# Editing a nanobody against a tetratricopeptide repeat protein

The target is a tetratricopeptide repeat protein from Comamonadaceae, or possibly one domain of it. The site spans parts of several helices and their adjoining loops, and the binder is a nanobody of 113 residues. All structures and binding effects described here are inferred by computation, and none has been observed experimentally.

Target sequence: MDPRAQKEAQLTEALNAYAEGQFDEAIVKLTPLADAPELPLTLQIKARKFMAFSHCAAGRPRPCRQQFELALEQDPTFQLTEAEKGHPVWGREFINARNAARSKRNTRKTS

Starting nanobody sequence: QVQLVESGGGLVQPGRSLRLSCAASGYPISMALMAWYRQAPGKQRELVASISIRGRAKYADSVKGRFTISRDNGKNTVYLQMNSLKPEDTAVYYCNVYGSDYWGQGTQVTVSS

This is the structural model for those sequences.
């Protein structure tokens, strides 16, 4: 009915799937939300963050890093909490993604 | 940086029980699916039990009905209650953030005559 309410409900379903360890199911549900114009940027970024978390938890660090890179393109101020940074896989992949994004921004700043 | 410290292993007779603990630091386990694995000499490491963020447990067929995984998020600790132990349960037991390649020293469980 309300497109935003439908997208928010799907986000809740995706986060529940993630919490149950159903990482591929979570990614399928999150994919249409990460760029959904009906959602505020904060929820689009949250969807992309949990896509990254899902890929990393499923043992796919390169897709994980790619989602972090896309999140940083959407919002250069995107950050993990200090607790989230401690994860042995996505903590590392977020650092790599952030470094890549900072390098791109620095090379674009000329003059 | 996450650190996981397993304890509670030992030498016990068949039919007895042990309770393993996994104390975590540097990462809140409330945010992760946690697992216990075991590795016997000369064998591949195998998943024994996992527990989701919501507390749903899954078990390998060889331990169903005998082992119980649990978590205490307030203590940042995961447990494995092992009942009715058998000689084939002899292994080093590891806890693990599911999907990670980080492994601690583990705790030895030996079930023998």
């Amino acid at each position: 009915m309300d497109p935003r309410a439908q997208k928010e409900a799907q986000l809740t379903e995706a986060l529940n799937a993630y919490a149950e360890g159903q990482f591929d199911e979570a990614i399928v549900k999150l994919t249409p939300l990460a760029d959904a114009p009906e959602l505020p940027l904060t929820l689009q970024i949250k969807a992309r963050k949990f896509m990254a978390f899902s890929h990393c938890a499923a043992g796919r660090p390169r897709p994980c890093r790619q989602q972090f890179e896309l999140a940083l393109e959407q919002d250069p101020t995107f950050q993990l909490t200090e607790a989230e940074k401690g994860h042995p896989v996505w903590g590392r992949e977020f650092i790599n993604a952030r470094n890549a994004a900072r390098s791109k921004r620095n090379t674009r700043k000329t003059s | 940086q996450v650190q996981l410290v397993e304890s509670g292993g030992g030498l016990v007779q068949p039919g007895r029980s042990l309770r393993l603990s996994c104390a975590a630091s540097g990462y809140p386990i409330s945010m992760a699916l946690m697992a216990w694995y075991r590795q016997a000499p000369g064998k591949q490491r195998e998943l024994v039990a996992s527990i989701s963020i919501r507390g749903r447990a899954k078990y390998a067929d060889s331990v169903k009905g005998r082992f119980t995984i649990s978590r205490d998020n307030g203590k940042n600790t995961v447990y494995l209650q092992m009942n009715s132990l058998k000689p084939e349960d002899t292994a080093v037991y590891y806890c693990n953030v599911y999907g990670s390649d980080y492994w601690g020293q583990g705790t030895q469980v030996t079930v023998s005559s």

Numbering runs sequentially along each chain rather than following an antibody scheme. At the start, the binder's CDR2 loop meets target Asn16, Tyr18, Ala19 and Glu20. Binder Leu33 and Tyr98 rest against target Phe23, while other residues of CDR1 and CDR3, together with framework Val2, cover the target stretch from Ala83 to Pro88. Each candidate is made by editing the template, the best binder so far, and is compared with it.

## 1. Binder positions 53 and 98

Changing isoleucine 53 to proline and tyrosine 98 to methionine gives a candidate that ranks worse. In the template, binder Ile53 in CDR2 lies against target Tyr18 and Ala19 and shares a backbone hydrogen bond with the latter, while Tyr98 in CDR3 meets target Phe23. The candidate cannot be placed reliably on the target. Proline lacks an amide hydrogen and restricts the backbone, which may disturb that bond, but either edit could be responsible.

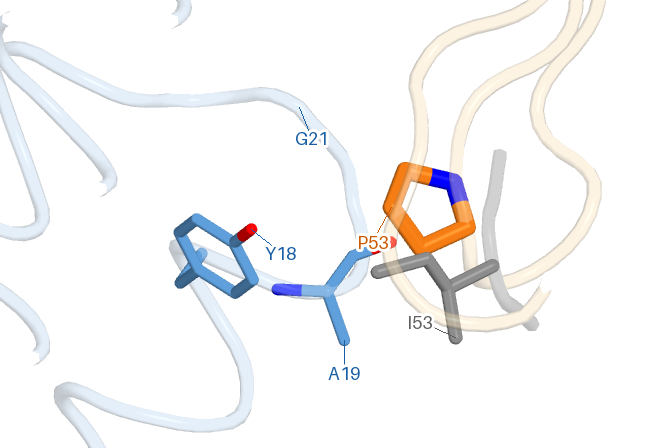
Isoleucine 53 to proline near target Tyr18, Ala19 and Gly21, with the old side chain in gray, the new one in orange and target residues in blue. Dashes in these pictures mark polar contacts in a single prediction; some don't hold up in repeat predictions, and the text doesn't count them.

## 2. Binder positions 52 and 100

Serine 52 to tyrosine, combined with serine 100 to alanine, is predicted to weaken binding. Binder Ser52 in CDR2 originally hydrogen-bonds to target Glu20, and Ser100 in CDR3 touches target Pro88. No dependable complex emerges after the edits. A tyrosine ring may be too large for the space beside the glutamate, although its effect cannot be separated from the alanine's.

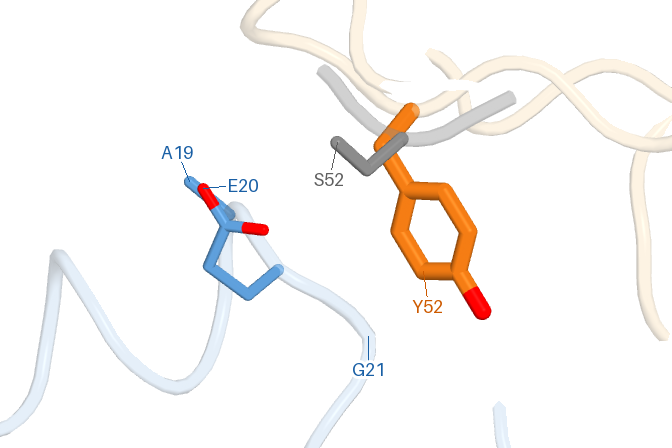
Serine 52 to tyrosine, with target Ala19, Glu20 and Gly21.

## 3. Binder positions 53 and 98

With isoleucine 53 to leucine and tyrosine 98 to glutamate, the candidate is inferior by the score. Its placement is uncertain, so the original contacts with target Tyr18, Ala19 and Phe23 cannot be followed. Leucine preserves hydrophobic character, whereas glutamate brings a charge toward a nonpolar ring. That makes glutamate the likelier cause, though it is not tested alone.

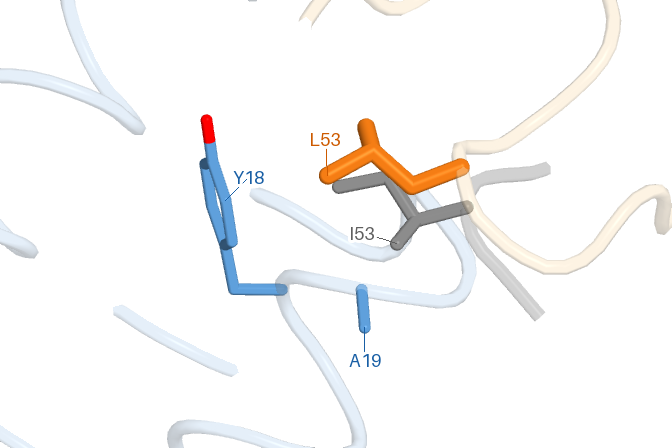
Isoleucine 53 to leucine beside target Tyr18 and Ala19.

## 4. Binder position 98

Predicted affinity rises on changing tyrosine 98 to serine. The binder gives up its ring contact with target Phe23 and instead forms a hydrogen bond to the backbone of target Ala57. A short side chain may let CDR3 settle closer to the target, which the longer methionine and glutamate would be less able to do. This candidate becomes the template.

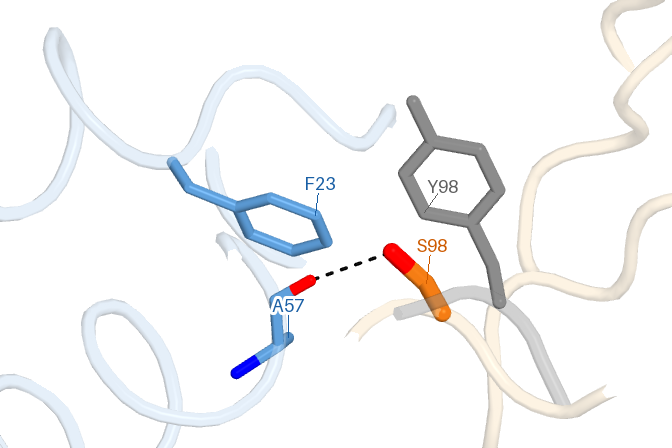
Tyrosine 98 to serine, shown with target Phe23 and Ala57.

## 5. Binder position 52

The single edit of serine 52 to aspartate ranks worse. It replaces the hydroxyl that bonds to target Glu20 with a carboxylate, and the resulting complex cannot be modelled with confidence. Loss of a hydrogen-bond donor and repulsion between two negative charges are both plausible causes.

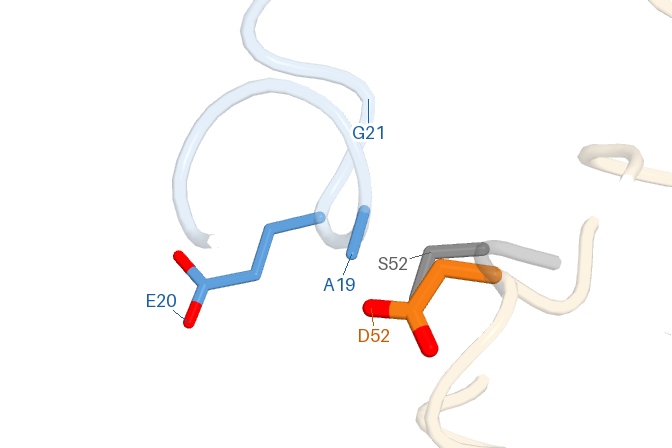
Serine 52 to aspartate near target Ala19, Glu20 and Gly21.

## 6. Binder position 54

Arginine 54 to leucine is predicted to strengthen binding. This CDR2 residue loses its hydrogen bond to target Asn16, but keeps a backbone bond with target Ala19 and still lies against Ala19 and Glu20. Binder Arg56 also gains close contact with target Glu20. Leucine probably covers this surface adequately without the cost of immobilizing a long, charged side chain. The edit is carried forward.

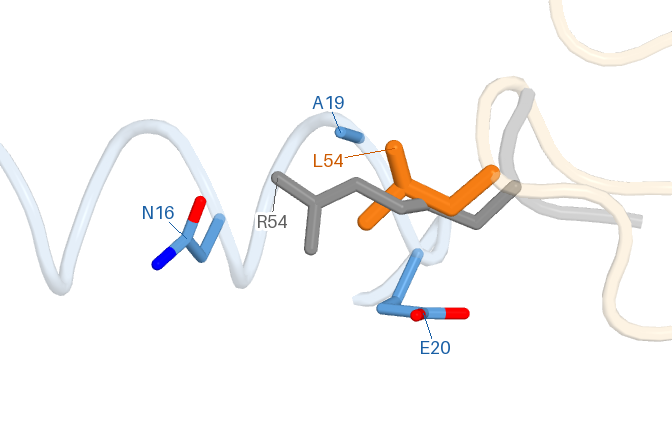
Arginine 54 to leucine, with target Asn16, Ala19 and Glu20.

## 7. Binder positions 32 and 53

Pairing alanine 32 to leucine with isoleucine 53 to leucine lowers predicted affinity. In CDR1, Leu32 reaches target His87 and Pro88, where alanine made no steady contact, and binder Tyr27 and Met31 gain hydrogen bonds nearby. However, binder Val97 loses those same two target residues. Binder Leu53 retains target Ala19 but not Tyr18, and binder Leu54 loses its backbone bond. The new contacts appear to displace old ones, and the template is unchanged.

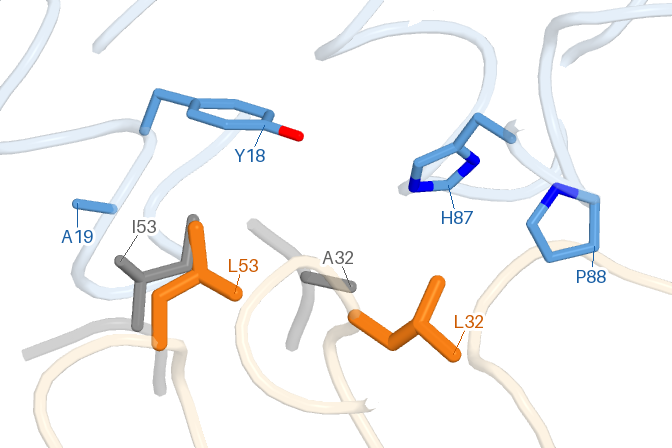
Isoleucine 53 to leucine and alanine 32 to leucine, with target Tyr18, Ala19, His87 and Pro88.

## 8. Binder position 99

A candidate carrying glycine 99 to asparagine is inferior by the score. The glycine, in CDR3, shares a backbone hydrogen bond with target Ala57, and asparagine also bonds to that backbone. Meanwhile, binder Ser98 shifts its own bond from target Ala57 to His87. In this setting the edit seems to rearrange the loop's bonds without adding useful contact.

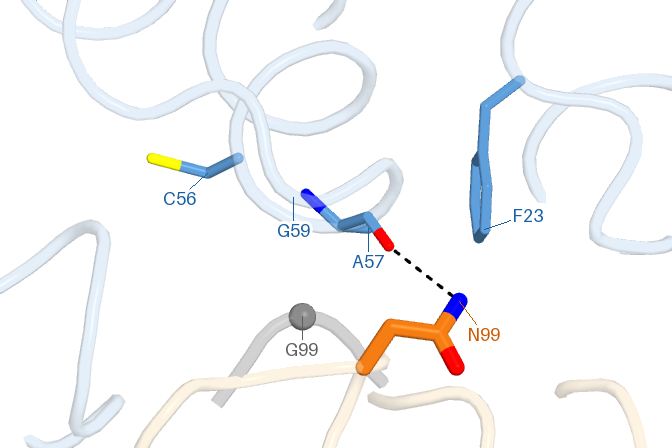
Glycine 99 to asparagine among target Phe23, Cys56, Ala57 and Gly59.

## 9. Binder positions 32, 53 and 98

Together, alanine 32 to leucine, isoleucine 53 to leucine and serine 98 to threonine rank better. Binder Leu32 again covers target His87 and Pro88, Tyr27 bonds to the backbone of target Ala83, and the backbone of Met31 bonds to target His87. This time binder Leu53 keeps target Tyr18, and binder Val97 keeps target Pro88. The losses include the backbone bond of binder Leu54 and the salt bridge from binder Arg56 to target Glu20.

Only threonine distinguishes this candidate from candidate 7, so it makes the difference alongside these two leucines. Yet it gives up serine's hydrogen bond and merely grazes target Phe23, Ala57 and Val89, so its own contacts do not explain the gain. All three edits enter the template.

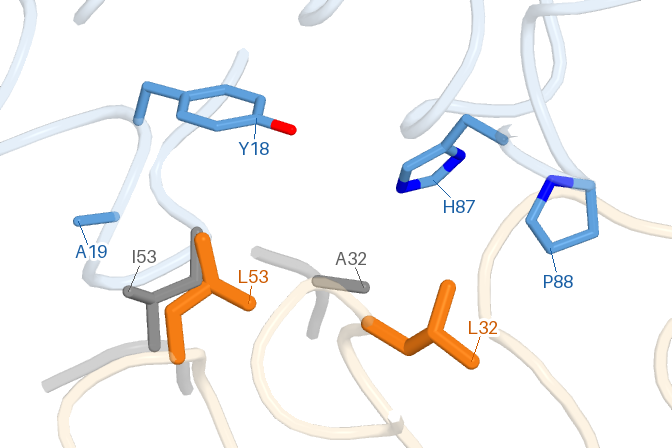
Isoleucine 53 to leucine and alanine 32 to leucine, shown against target Tyr18, Ala19, His87 and Pro88.

## 10. Binder position 33

Changing leucine 33 to tryptophan raises predicted affinity. Leucine at this CDR1 position touches only target Phe23. Tryptophan reaches target Tyr18, Phe23, Ala57 and Trp90, and hydrogen-bonds to the backbone of target Tyr18 and Ala19, although binder Leu53 lets go of Tyr18. The broad indole, with its hydrogen-bond donor, appears well suited to an aromatic hollow bordered by exposed backbone. It is retained.

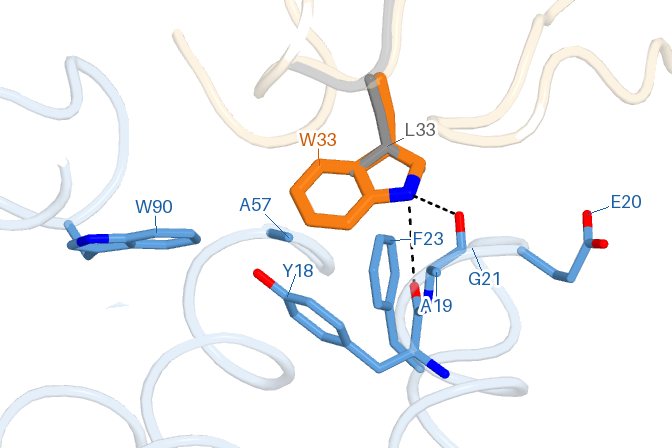
Leucine 33 to tryptophan, with target Tyr18, Ala19, Glu20, Gly21, Phe23, Ala57 and Trp90.

## 11. Binder position 52

Serine 52 to threonine is predicted to weaken binding. The hydrogen bond to target Glu20 survives, and binder Met31 gains contact with target Glu84. Binder Trp33, however, loses its bond to target Tyr18 and its contact with target Trp90. Even one added methyl group may be enough to unsettle the tryptophan.

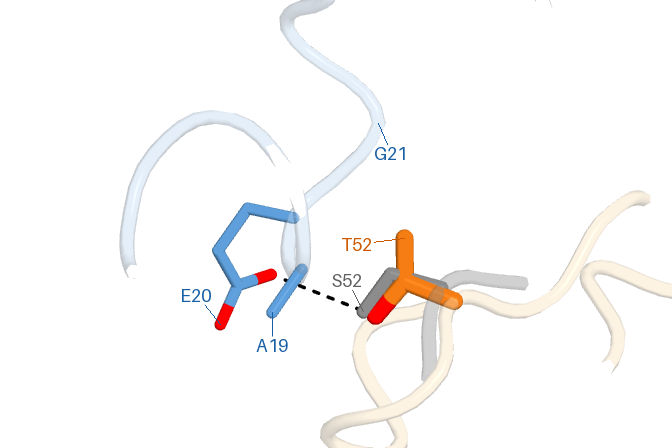
Serine 52 to threonine beside target Ala19, Glu20 and Gly21.

## 12. Binder positions 57 and 99

The combination of alanine 57 to glycine and glycine 99 to asparagine is superior by the score. Binder position 57, in CDR2, has no lasting target contact before or after. Binder Asn99 replaces glycine's bond to the backbone of target Ala57 with its own and now also lies along target Ala57, Ala58 and Gly59. Binder Met31 picks up target Glu84.

Asparagine alone ranks worse in candidate 8, so its value apparently depends on context, whether the new glycine or the edits adopted in between. Both edits are carried forward.

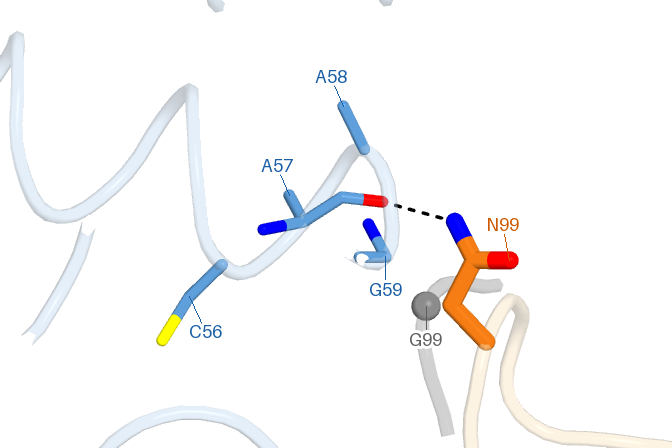
Glycine 99 to asparagine near target Cys56, Ala57, Ala58 and Gly59.

## 13. Binder positions 27, 53 and 100

Predicted affinity falls sharply with tyrosine 27 to phenylalanine, leucine 53 to glutamine and serine 100 to phenylalanine. In the template, binder Tyr27 in CDR1 bonds to the backbone of target Ala83 and covers Gly86 to Pro88, Leu53 rests on target Ala19, and Ser100 brushes target Val89. The edits remove a hydroxyl, make a nonpolar contact polar and add bulk to CDR3. With no trustworthy structure, their effects cannot be disentangled.

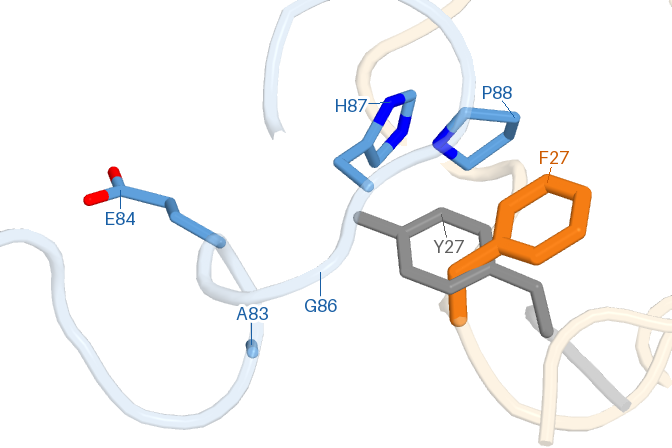
Tyrosine 27 to phenylalanine, with target Ala83, Glu84, Gly86, His87 and Pro88.

## 14. Binder positions 27, 32 and 54

Tyrosine 27 to glutamate, leucine 32 to phenylalanine and leucine 54 to lysine together rank far worse, and the binder's position becomes unclear. Binder Tyr27 and Leu32 previously share target His87 and Pro88, while Leu54 covers target Ala19 and Glu20. The new glutamate could be repelled by target Glu82 and Glu84, phenylalanine could crowd the loop, and lysine restores a charge whose removal helped in candidate 6. None of these explanations is isolated.

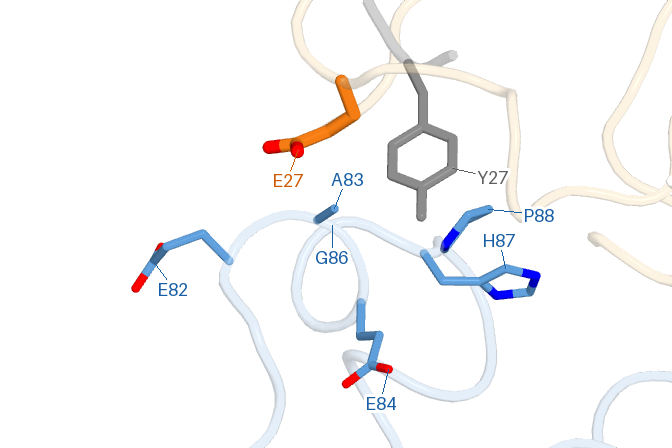
Tyrosine 27 to glutamate near target Glu82, Ala83, Glu84, Gly86, His87 and Pro88.

## 15. Binder positions 27 and 56

Tyrosine 27 to alanine, made with arginine 56 to histidine, is predicted to strengthen binding. Binder Ala27 keeps only target Pro88 of the tyrosine's partners. In CDR2, His56 forms a hydrogen bond to target Glu20 in place of the salt bridge that arginine had regained. Binder Tyr102 also acquires a bond to the backbone of target Pro88, perhaps because the smaller residue at position 27 makes room. The credit belongs to the pair, and both edits join the template.

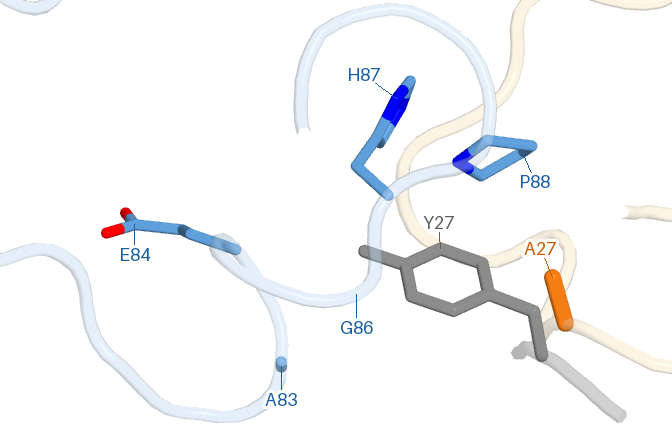
Tyrosine 27 to alanine, shown with target Ala83, Glu84, Gly86, His87 and Pro88.

## 16. Binder position 99

With asparagine 99 to arginine, the candidate is far inferior by the score. Arginine still touches target Ala58 but loses the bond to the backbone of target Ala57. Binder Trp33 and Tyr102 lose their bonds to target Tyr18 and Pro88, respectively, although binder Leu53 regains contact with Tyr18. The long side chain probably fits poorly here and shifts the wider interface.

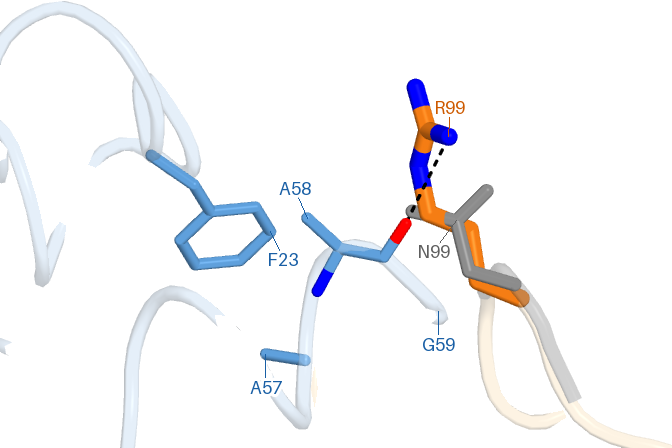
Asparagine 99 to arginine, with target Phe23, Ala57, Ala58 and Gly59.

## 17. Binder position 53

Leucine 53 to tryptophan causes a large fall in predicted affinity. Leucine sits against target Ala19 and shares a backbone bond with it, whereas the tryptophan candidate has no reliable placement. Since isoleucine and leucine are both accommodated, the likely problem is excess bulk beside that bond.

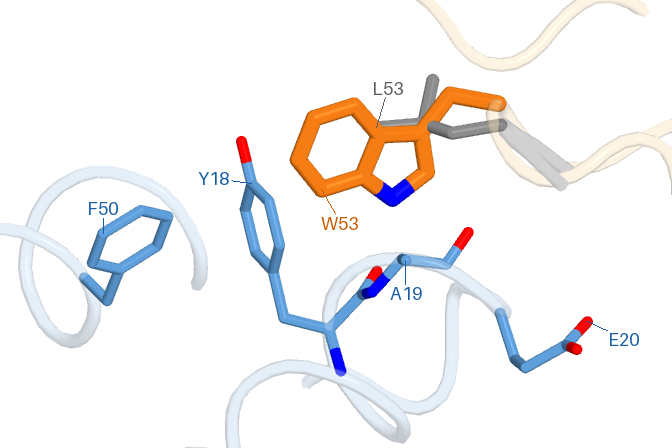
Leucine 53 to tryptophan, with the variant laid onto the earlier design's pose near target Tyr18, Ala19, Glu20 and Phe50.

## 18. Binder positions 33, 52 and 99

A candidate combining tryptophan 33 to tyrosine, serine 52 to leucine and asparagine 99 to methionine ranks far worse. These binder positions previously hold the hollow around target Phe23, the side chain of target Glu20 and the backbone of target Ala57. The edits shrink the ring and remove two polar side chains, and no credible complex results. Any or all of them could contribute.

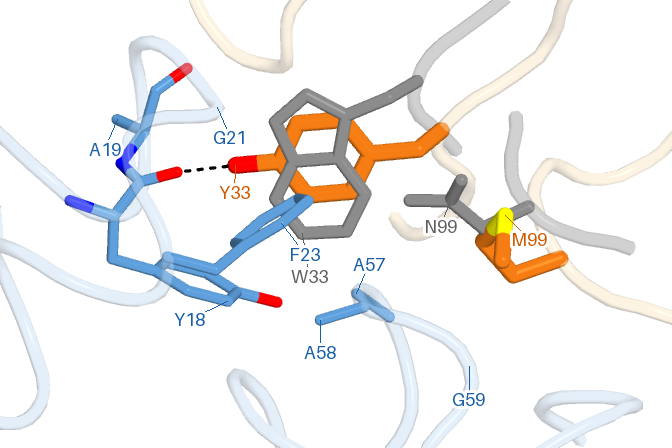
Tryptophan 33 to tyrosine and asparagine 99 to methionine, with target Tyr18, Ala19, Gly21, Phe23, Ala57, Ala58 and Gly59.

## 19. Binder positions 31 and 56

Methionine 31 to threonine, with histidine 56 to arginine, is predicted to weaken binding greatly. In CDR1, Thr31 keeps the backbone bond to target His87 and adds another hydrogen bond, but gives up methionine's nonpolar contact with target Ala83, Glu84 and His87. Binder Arg56 restores the salt bridge to target Glu20, while binder Leu32 loses target His87 and Trp33 loses target Trp90. The polar gains seem not to compensate for the lost packing, although neither edit is tested alone.

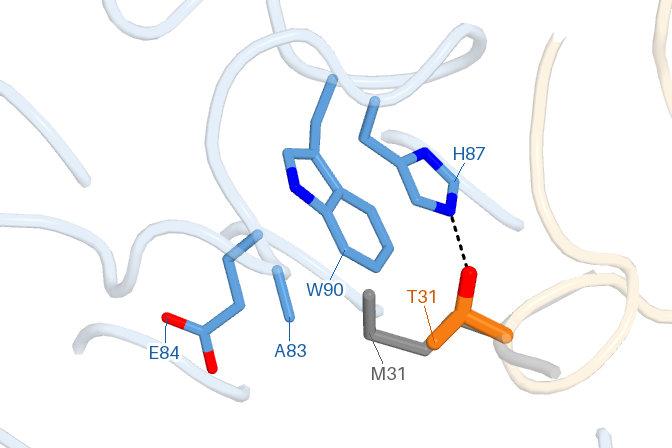
Methionine 31 to threonine beside target Ala83, Glu84, His87 and Trp90.

## The resulting design

Candidate 15 is the best overall. It ranks far better than the starting nanobody, and its interface is predicted with confidence. The binder carries Ala27, Leu32, Trp33, Leu53, Leu54, His56, Gly57, Thr98 and Asn99 in place of the original residues.

Final nanobody sequence: QVQLVESGGGLVQPGRSLRLSCAASGAPISMLWMAWYRQAPGKQRELVASISLLGHGKYADSVKGRFTISRDNGKNTVYLQMNSLKPEDTAVYYCNVTNSDYWGQGTQVTVSS

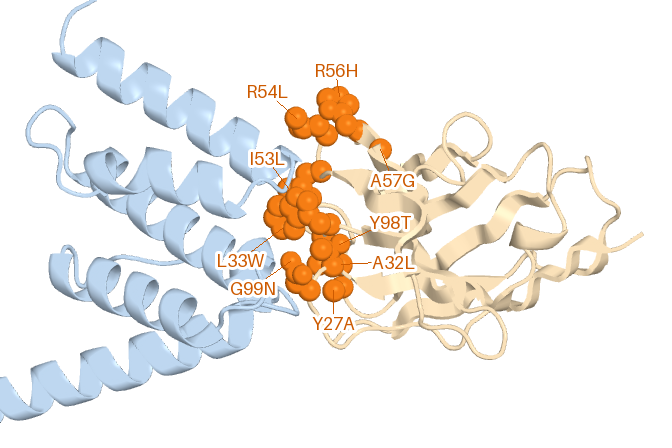
The whole final complex, with the target in pale blue, the binder in pale orange and side chains that differ from the start as orange spheres.

## What the target wants from a binder

The predictions favor tryptophan at binder position 33, where it spans target Tyr18, Gly21, Phe23, Ala57 and Trp90 and bonds to the adjacent backbone. Around target Ala19 and Glu20, they favor serine at binder position 52, a medium aliphatic residue at 53 that preserves the backbone bond, and leucine over arginine at 54. Histidine at 56 is supported only through paired edits.

The target stretch from Ala83 to Pro88 is best served in these models by nonpolar contact from binder Met31 and Leu32, with Val2, Ala27 and Tyr102 gathered around target Pro88. Near target Ala57, the preference is for short polar side chains: threonine at binder position 98 and, in the context of the other edits, asparagine at 99.

The predictions disfavor negative charge or added bulk at binder position 52, tryptophan at 53 and arginine at 99. They also caution against judging an edit by a single bond, since several better-ranked candidates give up a hydrogen bond or salt bridge, and the same edit can fare differently as its neighbors change.